# A nanobody against an alanine-rich helical face

A protein surface built largely from alanine and glycine is a hard place to grip. Its side chains are small or absent, so a binder must supply most of the shape and bulk itself. The site studied here, on a bacterial DUF4242 domain-containing protein, poses that problem and adds two arginines, whose positive charges need suitable company. The binder is a nanobody, which reaches the site with its three variable loops, CDR1 to CDR3. All structures and binding effects described here are computed predictions; nothing was measured.

Target sequence: MAQDGLQTFVIERPIPGVGSFPLARKEGISRASNAAIAQMEGKVEWVHSYLTEVGTVCIYRATDEGQIADHAQLAGAPLGPITAVDRVLPD

Starting nanobody sequence: QVQLVESGGGSVQAGGSLRLSCAASGNILSIFLVGWFRQAPGKEREGVAALLTRVDSPYYADSVKGRFTVSLDNAKNTVYLQMNSLKPEDTALYYCAAMKNVPGFDWEDERYYDYWGQGTQVTVSA

In silico complex, binder last:
Amino acid sequence: MAQDGLQTFVIERPIPGVGSFPLARKEGISRASNAAIAQMEGKVEWVHSYLTEVGTVCIYRATDEGQIADHAQLAGAPLGPITAVDRVLPD
Amino acid sequence: QVQLVESGGGSVQAGGSLRLSCAASGNILSIFLVGWFRQAPGKEREGVAALLTRVDSPYYADSVKGRFTVSLDNAKNTVYLQMNSLKPEDTALYYCAAMKNVPGFDWEDERYYDYWGQGTQVTVSA
Repeated sequence: MAQDGLQTFVIERPIPGVGSFPLARKEGISRASNAAIAQMEGKVEWVHSYLTEVGTVCIYRATDEGQIADHAQLAGAPLGPITAVDRVLPD
Repeated sequence: QVQLVESGGGSVQAGGSLRLSCAASGNILSIFLVGWFRQAPGKEREGVAALLTRVDSPYYADSVKGRFTVSLDNAKNTVYLQMNSLKPEDTALYYCAAMKNVPGFDWEDERYYDYWGQGTQVTVSA
């Protein structure tokens, strides 16, 4: 358990072509996500997202997986597999 | 299907205020984005303001920032556009529009909006 009570999750979101979206459209995704996070009282934190031609791979910190689902509902974001991150490989 | 009905348009002197209403059929929170657009005579329709309904987060065109406020009354299934410090260049037919849910959007681009009201006229005299 992290010191702040948040765990790390990897979320896959199917959004065909998102890597090639115009900047304004990508900004729409980011704005909606950030507005949702702002209402979630620190239970969800965005780390970063990778955009591909088939969707996004998002790294989030959250108190539990249910908060990831709630965030997706508020943000209008598609939700695919949610994977809890147990460990990071040492260097 | 969403039906939208605008009201509150009218004539006002420059410097005055008007509040437009956009009443939605059904649950307003099932609508992802409500936008306000306007079209002045001889001009293309342009985005004015929009609201992410579930998170109550607004967008504004630069020309109206600080003068216009978009808000939601969930109990009445209604989005408002409060227009203050009105100028003659705000004269236009104002439309509300709704987008149900699309991953990624440009709030100013009317092509993302699926449902449209009939429009309400705002006239601002010098």

Residues are numbered sequentially along each chain. In the starting model, CDR2 lay along target helix residues such as A32, A35 and A36, while CDR3 reached the target's R25, G28 and the loop residues I15 and P78. Each candidate below was built on the current lead, the best design up to that point.

## The CDR3 tip and its neighbors

The first candidate was G104D+F105L. In the starting design, the backbone of the binder's G104 hydrogen-bonded to the target's R25, and F105 lay against the target's G28. The result was a large predicted loss, so the starting design remained the current lead. The model gave no reliable placement for the new side chains. Leucine lacks the flat ring that phenylalanine offers to a bare glycine, which may be part of the reason, but the pair cannot be separated here.

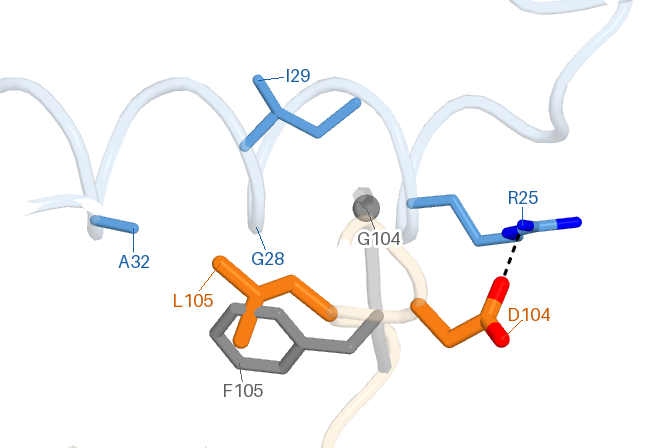
G104D and F105L in close-up, with old side chains gray, new ones orange and the target's R25, G28, I29 and A32 blue. Only one of the repeated predictions is pictured each time, with dashes for its possible hydrogen bonds; the text counts only contacts that most of the models share.

Next came P58E+F105D. P58, in CDR2, made a backbone hydrogen bond to the target's R31, and F105 again covered G28. Computed binding went down sharply, and the lead stood. The new contacts could not be read with confidence. A charged aspartate is probably a poor substitute for a ring on a nonpolar surface, though P58E may have contributed.

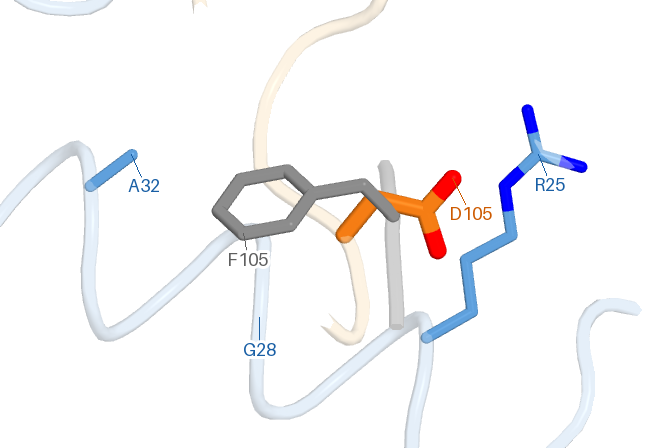
F105D in close-up, with the target's R25, G28 and A32.

The S57W+G104W candidate placed two large aromatic residues in the loops. S57 had made only slight contact with the target's R31 and A35, while G104 held R25 through its backbone. This candidate scored far below the lead in the predictions and was not carried forward. Its binding arrangement was too uncertain to interpret, but crowding by the bulky tryptophans is a plausible cause.

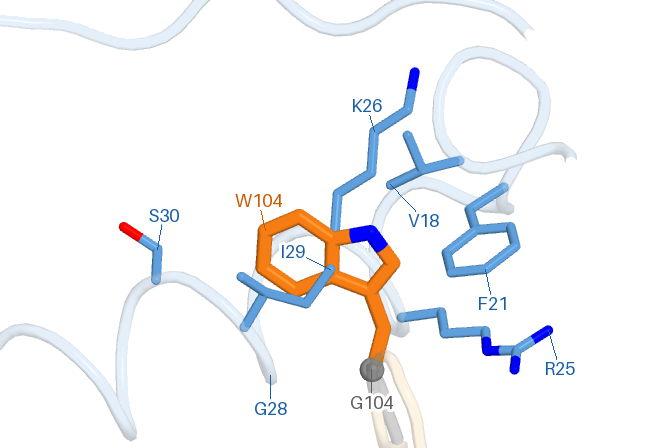
G104W laid onto the earlier design's pose, with the target's V18, F21, R25, K26, G28, I29 and S30.

F32H+G104S joined a CDR1 mutation to one at the CDR3 tip. F32 rested on the target's A32, A75 and G76; G104 made its usual backbone bond to R25. Again the predicted loss was large, leaving the lead in place, and no dependable contacts emerged. Histidine is more polar than phenylalanine, which may suit this alanine and glycine surface less well, but the serine could equally be responsible.

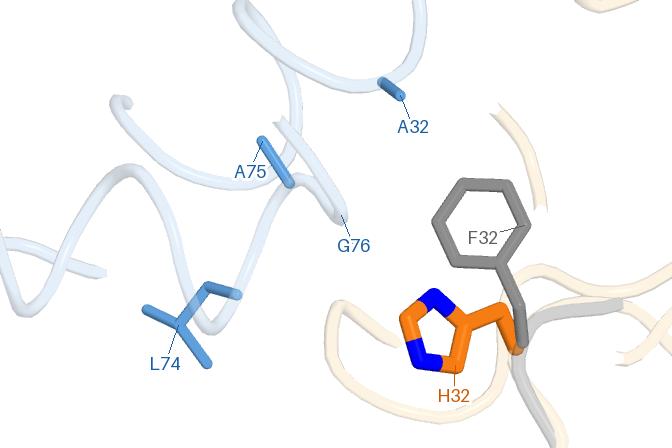
F32H laid onto the earlier design's pose, with the target's A32, L74, A75 and G76.

In G104L+F105L, both tip residues became leucine, replacing the glycine bonded to R25 through its backbone and the phenylalanine on G28. Predicted binding fell a long way, and the lead did not change. With no trustworthy placement for either leucine, the contacts cannot say which one mattered. A side chain at the formerly bare position 104 might have disturbed the loop.

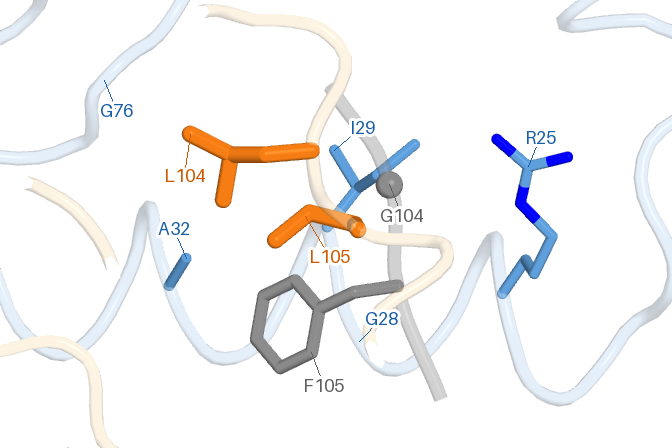
G104L and F105L in close-up, with the target's R25, G28, I29, A32 and G76.

## The CDR2 valine and the CDR3 phenylalanine

V55H was a single mutation in CDR2. V55 nestled against the target's A35, A36, Q39 and L74, and its backbone hydrogen-bonded to Q39. The candidate scored far below the lead, which was kept, and the model could not settle the histidine's contacts. Because nothing else changed, the predicted loss belongs to this mutation. Histidine is larger and more polar than valine, probably a poor match for a surface made mostly of small nonpolar groups.

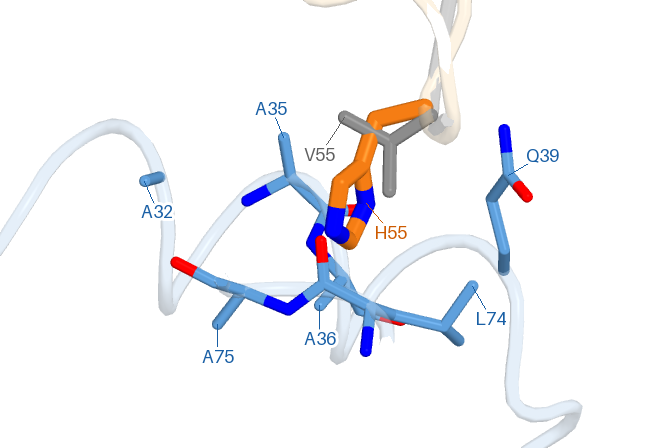
V55H laid onto the earlier design's pose, with the target's A32, A35, A36, Q39, L74 and A75.

F105L then appeared alone, replacing the ring that covered the target's G28. The predicted loss was large once more, and the lead held. No firm new contacts were available, but the single mutation is informative: F105L was enough to cause a large loss by itself, so the two earlier pairs containing it say little about G104D or G104L. The likely reason is the missing aromatic face.

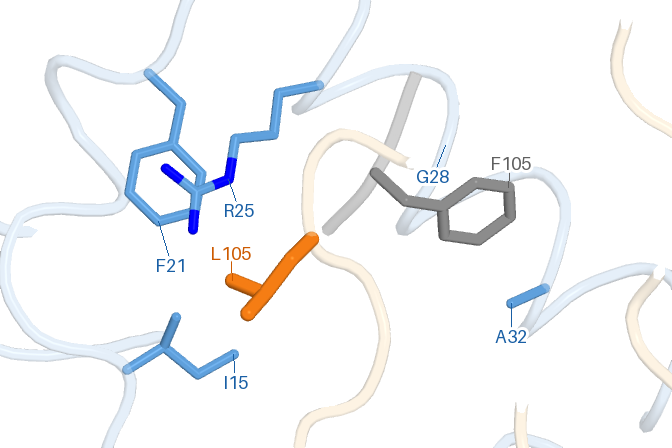
F105L in close-up, with the target's I15, F21, R25, G28 and A32.

## CDR1 and the alanine–glycine edge

F32Y+G104Q returned to CDR1 and the CDR3 tip. F32 touched the target's A32, A75 and G76, and G104 used its backbone to bond R25. Computed binding dropped steeply, so the lead stayed as it was. The new contacts were unresolved. Tyrosine keeps the ring but adds a polar hydroxyl, which may be unwelcome here; glutamine at 104 is an equally open explanation.

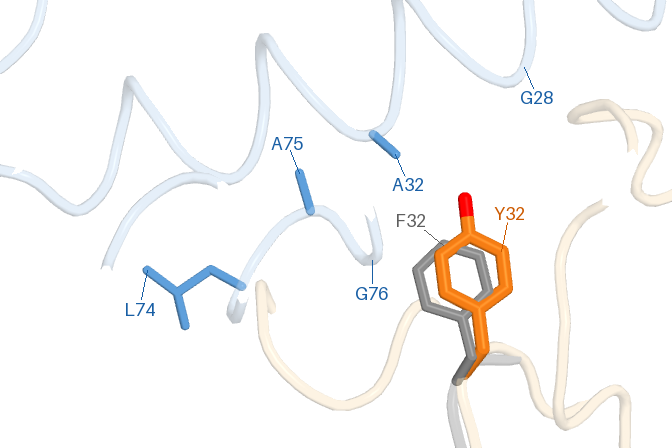
F32Y laid onto the earlier design's pose, with the target's G28, A32, L74, A75 and G76.

L52V+Y112V trimmed one residue in CDR2 and another in CDR3. L52 sat on the target's A32, and Y112 lay against R25. This too was a large predicted loss, and the mutations were dropped. Neither valine could be placed with confidence. Both are smaller than the residues they replaced, so lost coverage is a reasonable inference, without showing which position cost more.

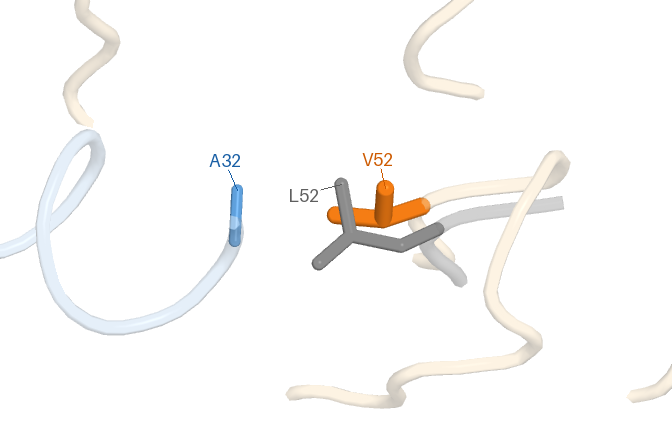
L52V in close-up, with the target's A32.

With F32L+W107Q, CDR1 lost a ring that rested on the target's A32, A75 and G76, and CDR3 lost a tryptophan that had no steady target contact. The outcome was a predicted gain, and this candidate became the current lead. L32 now only grazed the target's L74, A75 and G76, while Q107 hydrogen-bonded to R31. Elsewhere, R54 gained contact with L74 and F105 with A32, but P58 lost its backbone bond to R31. Glutamine's polar side chain suits an arginine, which may explain some of the gain; the two mutations were not separated.

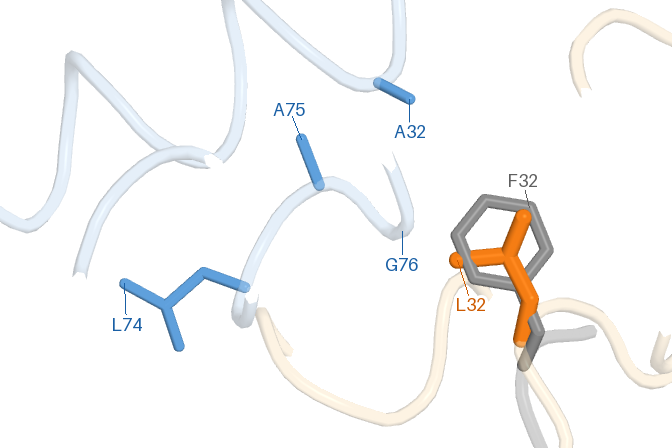
F32L in close-up, with the target's A32, L74, A75 and G76.

## R54 in CDR2 and P103 in CDR3

R54W+P103E altered two contacting residues. R54's side chain hydrogen-bonded to the backbone of the target's Q73 and lay on L74; P103 covered I15 and P78, with a backbone hydrogen bond to R25. The candidate scored far below the lead in the predictions and was set aside. Its contacts were not predicted reliably. Tryptophan lacks arginine's charge and much of its hydrogen-bonding capacity, a possible cause, but P103E confounds the comparison.

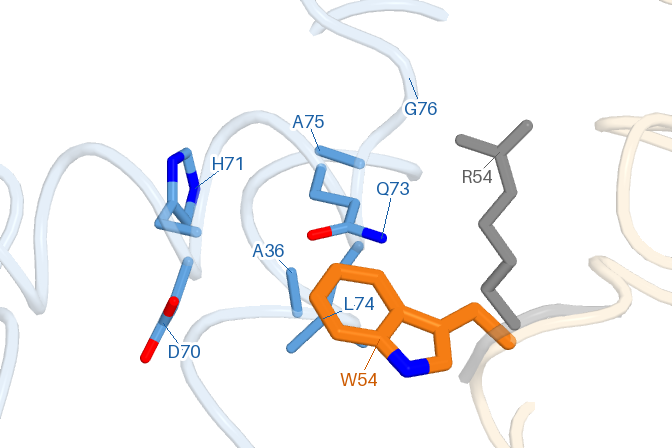
R54W laid onto the earlier design's pose, with the target's A36, D70, H71, Q73, L74, A75 and G76.

R54K+P103F changed the same positions, starting from the same contacts with Q73, L74, I15, P78 and R25. Here as well, computed binding went down by a large margin, and the lead was retained. Yet K54 kept both of arginine's contacts, and F103 spread over the target's I15, I29, G76, A77 and P78. What vanished was the backbone bond from position 103 to R25. That loss may have mattered, but the contacts do not fully explain so large a drop.

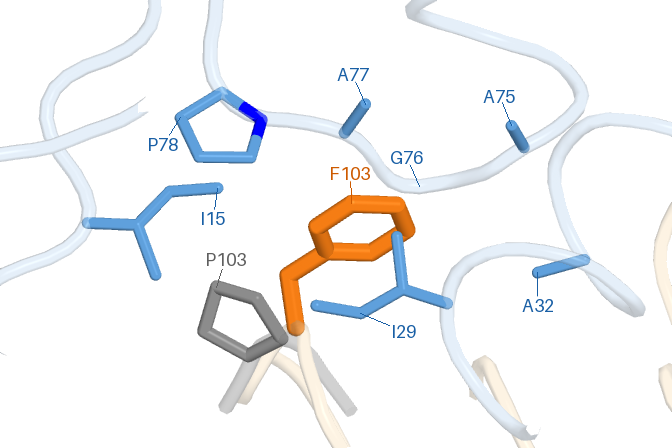
P103F in close-up, with the target's I15, I29, A32, A75, G76, A77 and P78.

## CDR2 beside the target's R31

Y59M was a single mutation. In the starting design Y59 had rested on the target's R31, but in the current lead it had no steady target contact. The change brought a predicted gain, and Y59M was carried forward. M59 lay against R31, although F105 lost its contact with A32. Methionine is flexible and nonpolar, so it could plausibly settle along the carbon-rich part of arginine's side chain.

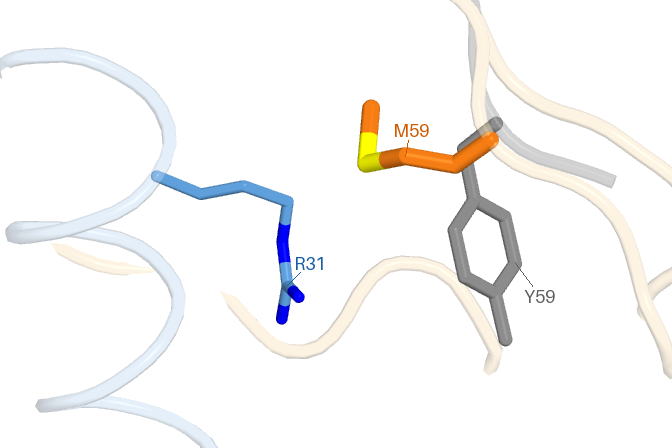
Y59M in close-up, with the target's R31.

## Along CDR3

P103F now came by itself, replacing the proline that touched the target's I15 and P78 and bonded R25 through its backbone. It gave a clear predicted loss, smaller than the one seen alongside R54K, and the lead stayed put. F103 still covered I15 and P78 but lost its bond to R25; G104's backbone formed one instead. Phenylalanine's extra bulk may have shifted the loop unfavorably. The comparison hints that R54K added to the earlier loss, though the two leads differed.

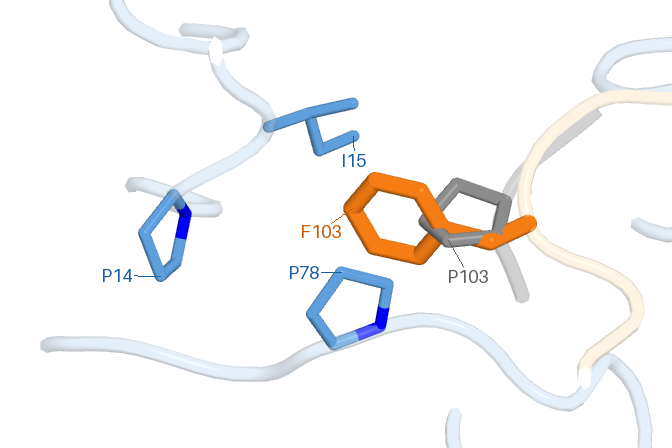
P103F in close-up, with the target's P14, I15 and P78.

K100E+R111E reversed two charges in CDR3. Neither K100 nor R111 had a steady contact with the target. Predicted binding improved, making this the new current lead. The glutamates made no steady contacts either, but the binder's N101 now lay against the target's G76. Removing positive charge near a site containing R25 and R31 may have eased repulsion. That remains an inference, and neither mutation can be credited alone.

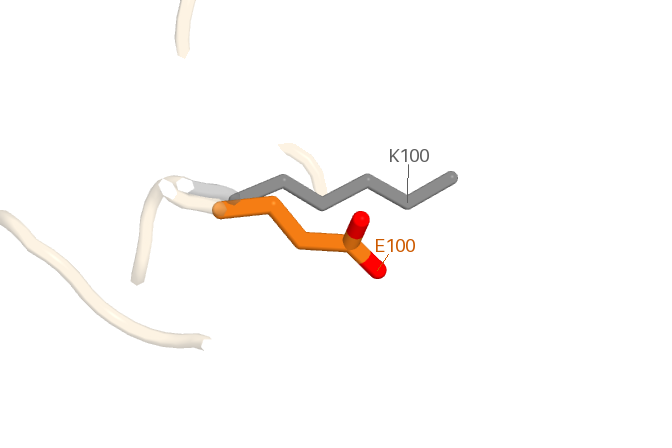
K100E in close-up, with no target residue near enough to be drawn.

P103A+G104S returned to the tip. P103 covered the target's I15 and P78 and bonded R25 through its backbone; G104 now made only slight contact with R25 and I29. Computed binding fell sharply, and the lead was unchanged. A103 still touched I15 and P78, but without the backbone bond. S104 met F21 and I29 and hydrogen-bonded to R25, Y112 also bonded R25, and F105 regained A32, while N101 lost G76. The added contacts do not explain the drop; the lost ones might.

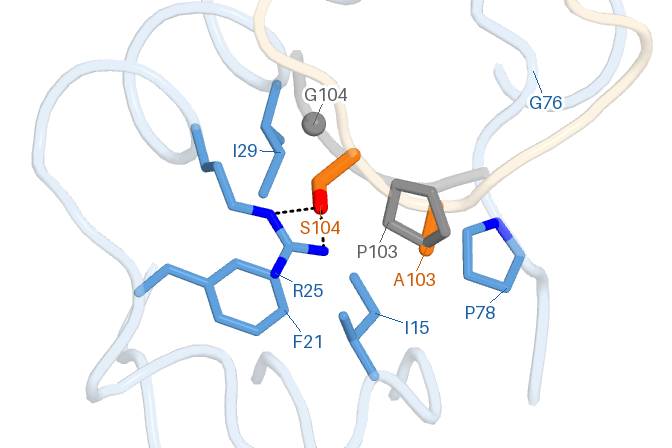
P103A and G104S in close-up, with the target's I15, F21, R25, I29, G76 and P78.

The best design overall was therefore the lead carrying F32L, W107Q, Y59M, K100E and R111E. It scored far above the starting design, and its interface was predicted with confidence.

Final nanobody sequence: QVQLVESGGGSVQAGGSLRLSCAASGNILSILLVGWFRQAPGKEREGVAALLTRVDSPMYADSVKGRFTVSLDNAKNTVYLQMNSLKPEDTALYYCAAMENVPGFDQEDEEYYDYWGQGTQVTVSA

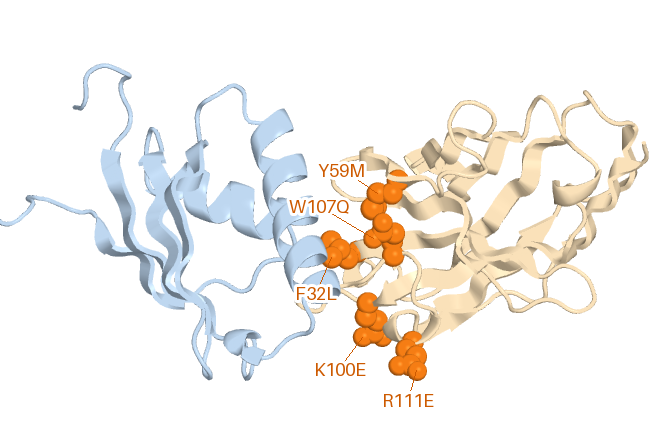
The whole final complex, with the target pale blue, the binder pale orange and the side chains that differ from the start as orange spheres.

## What this target wants from a binder

The predictions favor a compact nonpolar residue at position 55, where valine meets the target's A35, A36, Q39 and L74, and an aromatic one at 105, over G28. Both lessons rest on single mutations, V55H and F105L. Position 59 favors methionine against R31, also shown in isolation.

P103 is best kept: phenylalanine alone was predicted to weaken binding, and every variant with readable contacts lost the backbone bond to R25. Arginine at 54, bonded to the backbone of Q73, also looks worth keeping, as do leucine at 52 and tyrosine at 112, but those positions changed only in pairs. The same doubt applies to G104, whose replacements all came with a partner and a large predicted loss; glycine remains the cautious choice.

At position 32, leucine appeared in a predicted gain and the more polar histidine and tyrosine in losses, always with another mutation. Glutamine at 107 belonged to that same gain, but its bond to R31 is not among the final design's main contacts. Away from direct contact, glutamates at 100 and 111 were favored together, consistent with limiting positive charge near R25 and R31. Above all, the predictions caution against counting contacts: several candidates kept or gained them and still scored below the lead.